# Minibinder mutations against an Anaerolineaceae acetyltransferase

Target, an acetyltransferase from unclassified Anaerolineaceae: MVHIEKISKIDKKEVLAILQSFWGDSKIVIHNEIFDVMSLDGIKAVDNNQLSGICHYRISDKECEILTLASLNPGQGIGSALLKEVEWFALNAGCHLICLTTTNDNLNALGFYQKHGYQLTALYPKQVYISRQLKPEIPEIGYHGIPIRDELRLEKKLK

Starting binder: MSLAERVLKNLKEQGEDELYEEVLKKRKELGEEQEVETVKFFNREARKKGVEAFKITAFLYGSN

Here is the predicted structure of the unmutated complex.
């Protein structure tokens, strides 16, 4: 049975391993800002007492920004469940907007969010070149052999 | 189940036999305790092929 709950202290080691494995470390760069994901609020999906997904976010100025969303068990609707839950948290906190940033090579993210009602609202050509000044370990080549060059912003209005 | 074991299980279920064998071999070379390094190897090789053993839909700038 899958359930969603807050990430707590006991989860920190496993969450850090996930971040290191897929993002290089716990630091992310979005549009000239560095975030330590381990210091952000997060939720997790648990299936049979095992961590099956994570989502980290921040709420500021009545907007919720998703910073991480990962499913460790594809095909089970875990990403959708996490997304719905963070949307509920944002709505209950008074947010009128939920948003995220991804890169041009992450075709799965583009499909996933648009299928869930998110819209592309900005393209930042070559923003990743600036991001590499802050995090030089960002790879040159991403998914499908696509050069990682641009940031894309997606948004969903909350009523 | 460990992170590397989840990668292997998901690759097998997806029919990604070649990458499954590469990850399995790398895990043996590194030792089972080197879970992060095994998954980093998977990410590099899978990224080139567009193979996703996990559904990663968040931002970010992977290093590796």
């Amino acid at each position: 049975m899958v359930h969603i709950e807050k990430i707590s202290k006991i989860d920190k080691k496993e969450v850090l391993a996930i971040l290191q494995s897929f993002w290089g470390d716990s630091k992310i760069v979005i549009h000239n800002e560095i975030f330590d994901v381990m210091s952000l609020d997060g939720i997790k999906a648990v299936d049979n007492n095992q961590l099956s997904g994570i989502c980290h976010y921040r709420i500021s100025d009545k907007e919720c920004e998703i910073l991480t969303l990962a499913s460790l068990n594809p095909g089970q609707g875990i990403g959708s469940a996490l997304l719905k839950e963070v949307e509920w948290f944002a709505l209950n906190a008074g947010c009128h907007l939920i948003c995220l940033t991804t890169t041009n090579d992450n075709l799965n993210a583009l499909g996933f969010y648009q299928k869930h009602g998110y819209q592309l609202t900005a393209l930042y050509p070559k923003q990743v070149y600036i991001s590499r000044q802050l995090k030089p370990e960002i790879p040159e080549i991403g998914y499908h052999g696509i050069p990682i060059r641009d940031e894309l912003r997606l948004e969903k209005k909350l009523k | 189940m460990s992170l590397a074991e989840r990668v292997l299980k998901n690759l097998k279920e997806q029919g990604e036999d070649e990458l499954y064998e590469e990850v399995l071999k790398k895990r043996k070379e590194l030792g089972e305790e080197q879970e992060v390094e095994t998954v980093k190897f998977f990410n590099r090789e899978a990224r080139k092929k567009g193979v996703e053993a996990f559904k990663i839909t968040a931002f970010l700038y992977g290093s590796n």

All structures and binding changes are computed predictions, unconfirmed by measurement.

## Round 1

The T57->Y + Y61->Q variant is predicted to be an improved binder and becomes the reference. Binder Y57 gives up threonine's side-chain hydrogen bond to the target L69 backbone, but extends its packing from target F112 to L69 and Y113, a hydrophobic patch that plausibly suits a ring. Binder Q61 trades tyrosine's hydrogen bond with target E151 for one with the V29 backbone, and lies against K135 and I138.

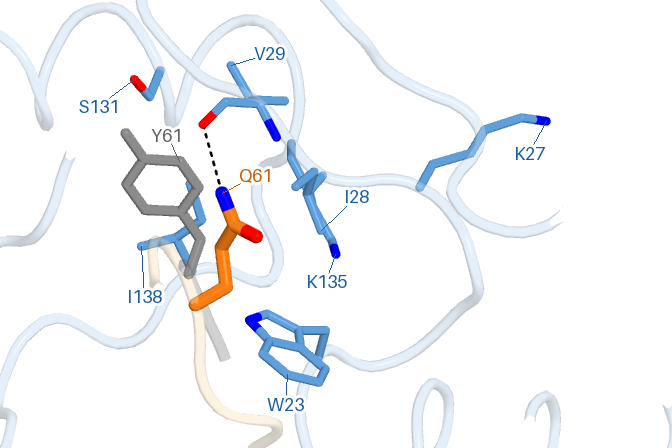
Y61->Q near target V29, K135 and I138, with the old side chain gray, the new one orange and target residues blue. Only one of the repeated predictions is pictured each time, with dashes for its possible hydrogen bonds; the text counts only contacts that most of the models share.

## Round 2

For K40->Q + K48->H, the predicted consequence is a gain in binding, and both mutations are kept. In the binder's third helix, Q40 retains lysine's contact with target S21 and adds a hydrogen bond to the Q20 backbone. Binder H48 rests on target I141, whereas K48 had no stable partner. Either addition could explain the gain.

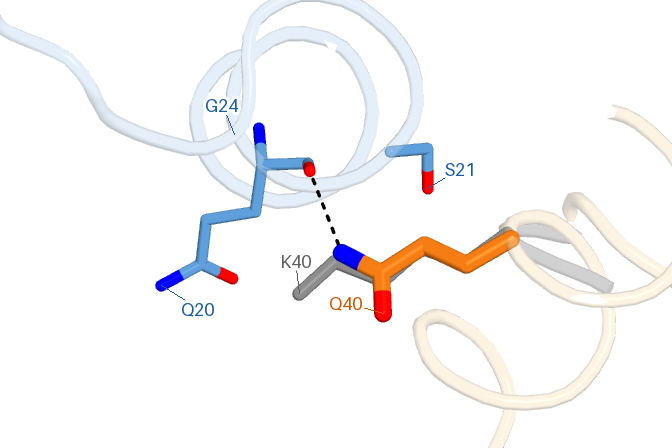
K40->Q beside target Q20, S21 and G24.

## Round 3

Y57->K + L60->V is predicted to be strongly destabilizing for binding, so the reference stands. Binder K57 still touches target L69, F112 and Y113 and adds a hydrogen bond to N108, but its charge may suit this nonpolar patch poorly. The shorter binder V60 keeps target Y143 and loses F22.

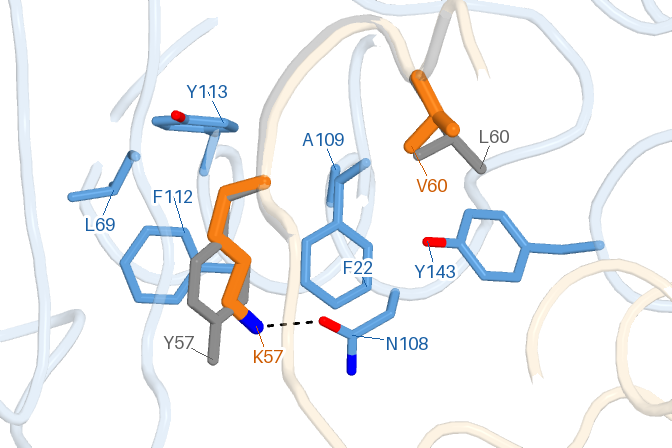
Y57->K + L60->V with target F22, L69, F112, Y113 and Y143.

## Round 4

The predicted consequence of F54->Y + Y57->N is greatly weakened binding, and both are discarded. No reliable pose emerges, so the new contacts are unknown. The mutations add a hydroxyl where binder F54 met target F22 and L72, and remove the ring that lay against target F112 and Y113. Both plausibly mismatch hydrophobic surfaces.

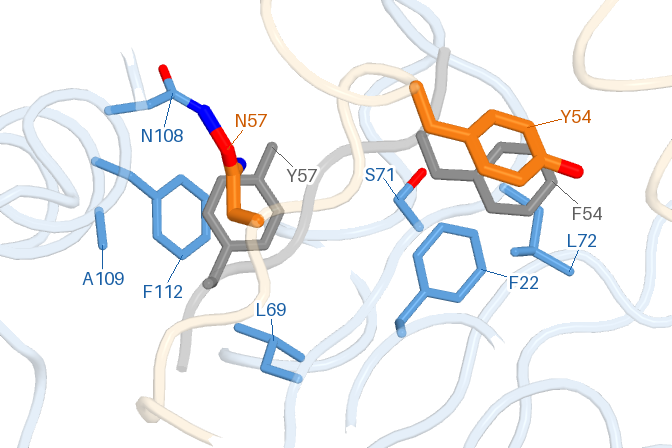
F54->Y + Y57->N with target F22, L69, L72 and F112.

## Round 5

M1->W + L3->E + Q61->W + G62->A renders the binder far less potent in prediction, and is not kept. In the reference, binder M1 only grazes target Q50, L3 covers target A17 and I18, Q61 hydrogen-bonds to target F22, V29 and K135, and G62 pairs with the target F22 backbone. Charge at position 3 or crowding at 61 and 62 could be responsible, but the variant's placement is too uncertain to tell.

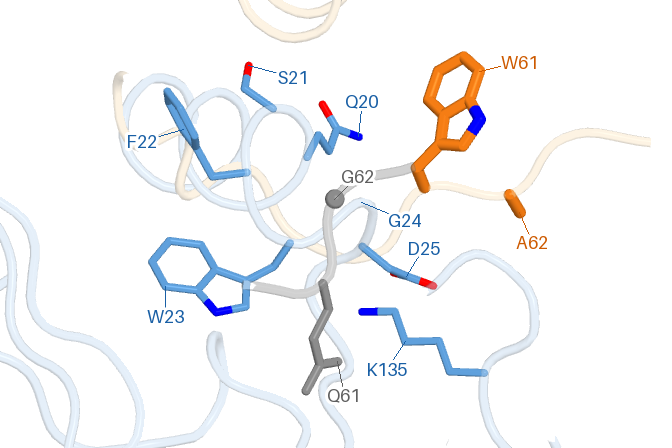
Q61->W + G62->A laid onto the reference pose, near target F22, W23 and K135.

## Round 6

With R47->Q + Y57->F swapped in, the design is predicted to bind much more weakly, and the reference is unchanged. Binder Q47 loses arginine's contact with target P139 and its hydrogen bond to the I141 backbone. The pose shifts, and binder F57 leaves target L69, F112 and Y113 for F22 and L72. A ring at 57 therefore does not guarantee the original arrangement.

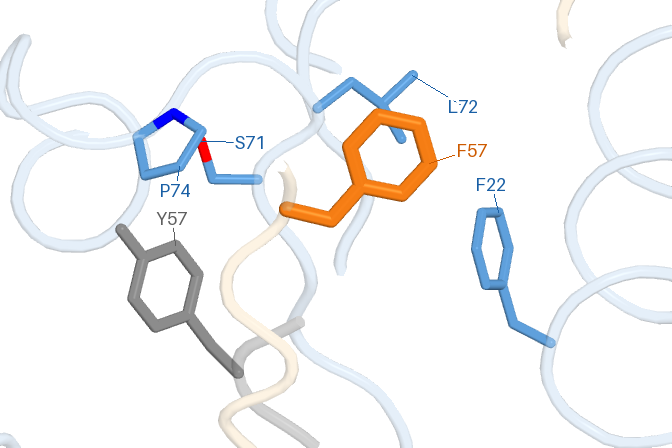
Y57->F near target F22 and L72, with the old binder laid onto the new pose.

## Round 7

The F54->W + Y57->D + Q61->M variant is modelled as a severely impaired binder and is dropped. The binder moves, and its W54 only brushes target P74 instead of covering F22 and L72. Binder D57 finds no lasting partner, consistent with a carboxylate being unsuited to tyrosine's hydrophobic site. Binder M61 lacks glutamine's amide and retains none of its hydrogen bonds.

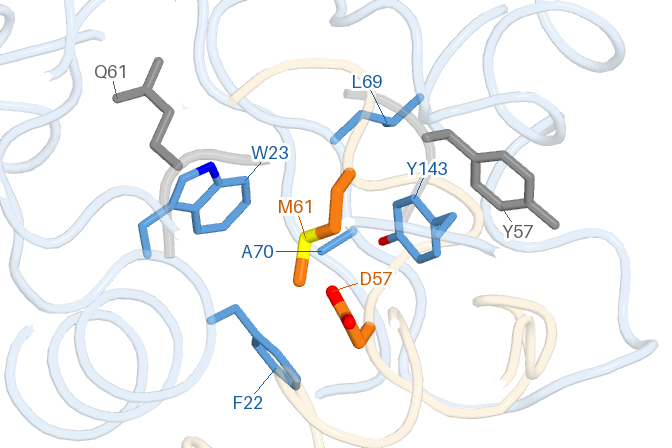
Y57->D + Q61->M near target W23 and L69, with the old binder laid onto the new pose.

## Round 8

For E52->V + F54->Y, the computed result is a large loss of binding, and neither mutation is retained. Binder V52 loses glutamate's contact with target Y143 and scarcely reaches N108. Binder Y54 keeps target F22 but loses L72, again suggesting that a hydroxyl fits poorly here, although tyrosine is never tested alone.

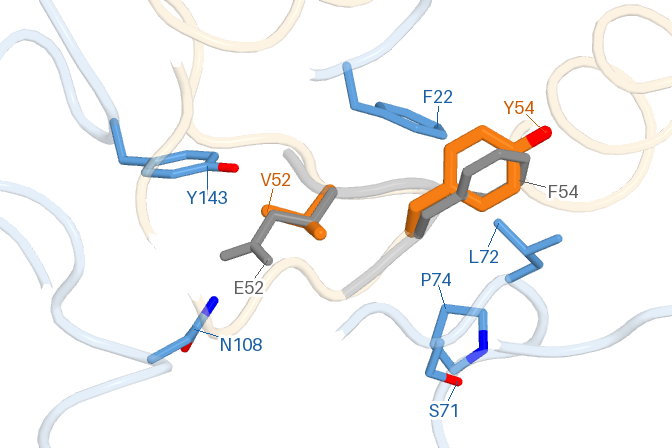
E52->V + F54->Y with target F22, L72, N108 and Y143.

## Round 9

Q40->H + H48->Q + K49->Y is predicted to destabilize binding sharply and is set aside. Binder H40 moves the backbone hydrogen bond from target Q20 to S21, Q48 loses target I141, and Y49 makes no consistent contact. Binder F59 also loses target V128 and I138. Reduced nonpolar packing may contribute, and both positions changed in round 2 are disturbed.

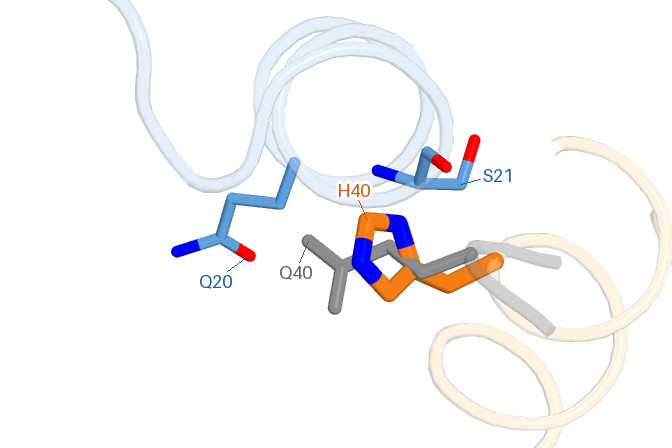
Q40->H beside target Q20 and S21.

## Round 10

The expected consequence of R47->K + S63->R is much weaker binding, leaving the reference in place. Binder K47 preserves the charge and the main-chain pairing with target H144, yet loses P139 and the hydrogen bond to I141. This suggests that arginine's reach and guanidinium group matter beyond charge. Binder R63 contacts target E137 more fully than serine does, without rescuing the pair.

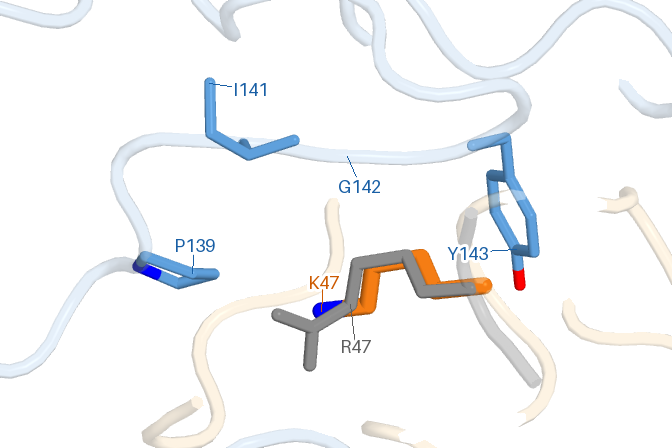
R47->K beside target P139, I141, G142 and Y143.

## Round 11

F54->L + F59->L makes the binder less potent in prediction, and is not carried forward. Binder L54 retains target F22 and L72. Binder L59 keeps its main-chain hydrogen bond to target W23 and its contact with T103, but exchanges V128, I138 and E151 for I30 and T102. Leucine may be too small to span phenylalanine's site.

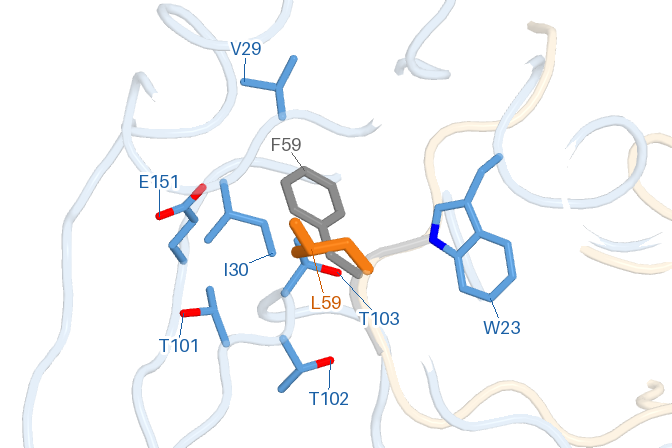
F59->L among target W23, I30, T102, T103 and E151.

## Round 12

With F54->M + K55->I + A58->S + L60->Q, the design is predicted to bind more strongly and becomes the reference. Binder M54 and I55 preserve their predecessors' contacts, with target F22 and L72 and with target S71 and P74, respectively. Binder S58 stays against target T68 and adds hydrogen bonds to the L67 and L69 backbone. Binder Q60 keeps target F22 and now hydrogen-bonds to Y143. These polar additions are a plausible explanation, though no mutation is isolated.

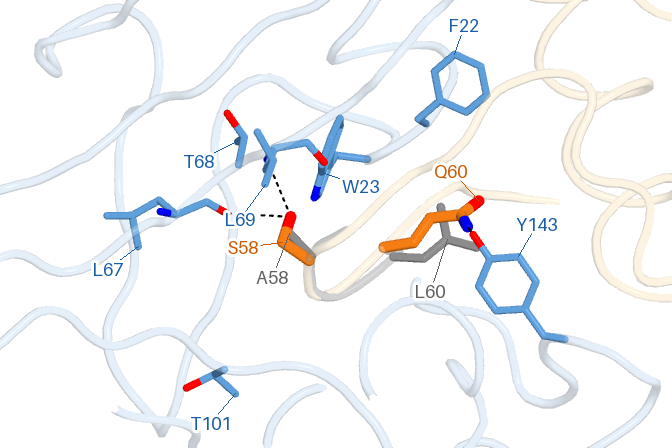
A58->S + L60->Q with target F22, L67, T68, L69 and Y143.

## Round 13

The R6->S + V36->Q + R47->Y + G62->N variant is predicted to be a greatly impaired binder and is rejected. It replaces binder R6, which reaches the target L51 backbone, V36 against target A17 and Q20, R47 along the target P139 to H144 stretch, and the glycine paired with target F22. Without a dependable pose, the loss cannot be assigned among them.

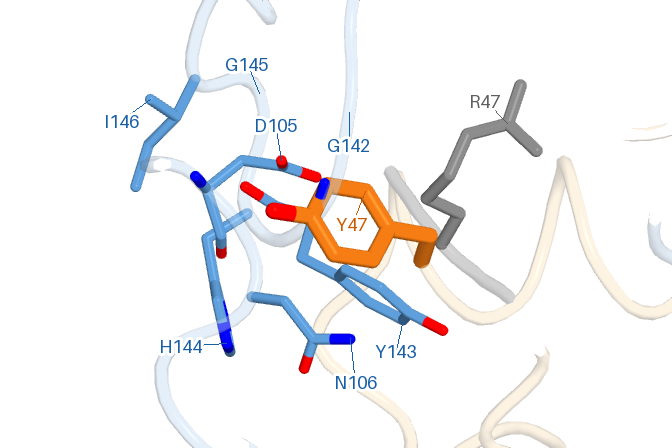
R47->Y laid onto the reference pose, near target G142, Y143 and H144.

## Round 14

For R6->K + Q34->K + K49->R, the prediction is a gain in binding, and the variant becomes the reference. In the binder's first helix, K6 keeps the contact with target Q50 and the hydrogen bond to the L51 backbone, but loses L72. Binder positions 34 and 49 have no persistent target partner before or after. The contacts do not explain this gain.

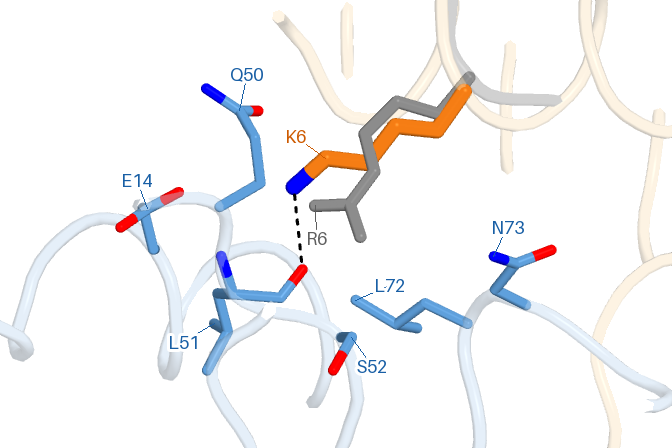
R6->K near target E14, Q50, L51 and L72.

## Round 15

N10->S + N43->I + R47->L + A53->F is predicted to be highly destabilizing for binding and is discarded. In the reference, binder N10 hydrogen-bonds to the target L72 backbone, N43 lies against target F22, and A53 skims target L72 and P74. Leucine at binder position 47 cannot reproduce arginine's hydrogen bond to target I141, but the variant has no trustworthy pose, so the cause remains open.

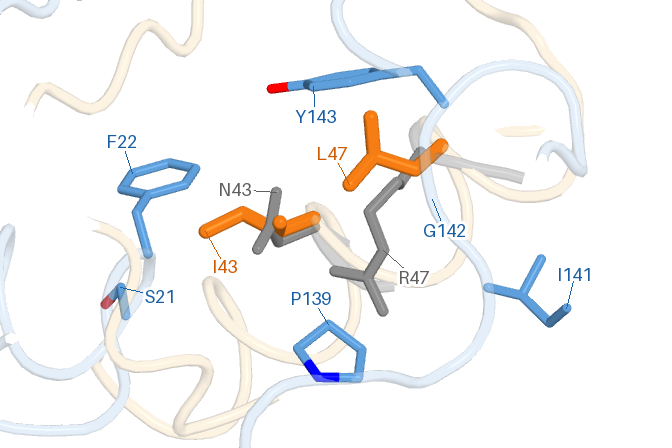
N43->I + R47->L laid onto the reference pose, near target F22, P139 and I141.

## Round 16

The predicted consequence of M54->F + Q61->F is substantially weakened binding, and the reference stands. Binder F54 touches target F22 and L72, as methionine does. Binder F61 still lies against target K135 and I138, but loses the hydrogen bonds to V29 and K135, and its main-chain partner changes from F22 to W23. Since earlier references accommodate F54, the missing amide is the likelier cause.

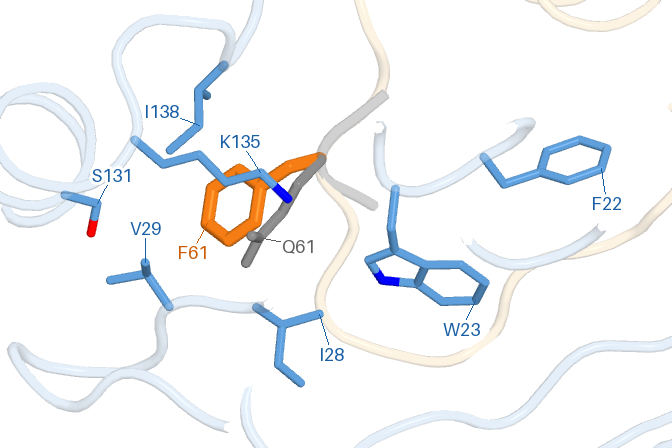
Q61->F among target F22, W23, V29, K135 and I138.

## Final design and target preferences

The best design is the round 14 variant: MSLAEKVLKNLKEQGEDELYEEVLKKRKELGEEKEVETVQFFNREARHRGVEAMIIYSFQQGSN

It combines the mutations of rounds 1, 2, 12 and 14, has a confidently modelled interface, and is predicted to bind far better than the starting binder.

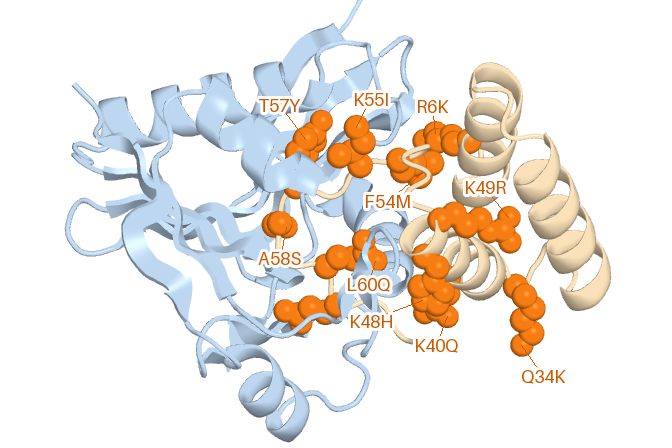
The final complex, with the target pale blue, the binder pale orange and side chains that differ from the start as orange spheres.

Every round changes several residues, so preferences at individual positions are inferences. The predictions favor a binder loop, positions 54 to 62, that combines main-chain hydrogen bonds with hydrophobic packing. They favor methionine or phenylalanine at 54 against target F22 and L72, tyrosine at 57 against target L69, F112 and Y113, and phenylalanine at 59 against target T103, V128 and I138. Between these anchors, neutral polar side chains are favored: serine at 58 for the target L69 backbone, glutamine at 60 for target Y143, and glutamine at 61 for target V29 and K135.

On the binder's third helix, the predictions favor glutamine at 40 for the target Q20 backbone, and arginine at 47 and histidine at 48 for target I141. They disfavor variants that replace binder R47, even with lysine, or G62. They also disfavor those with tyrosine or tryptophan at 54, a charged or small polar residue at 57, leucine at 59, or a hydrophobic residue at 61.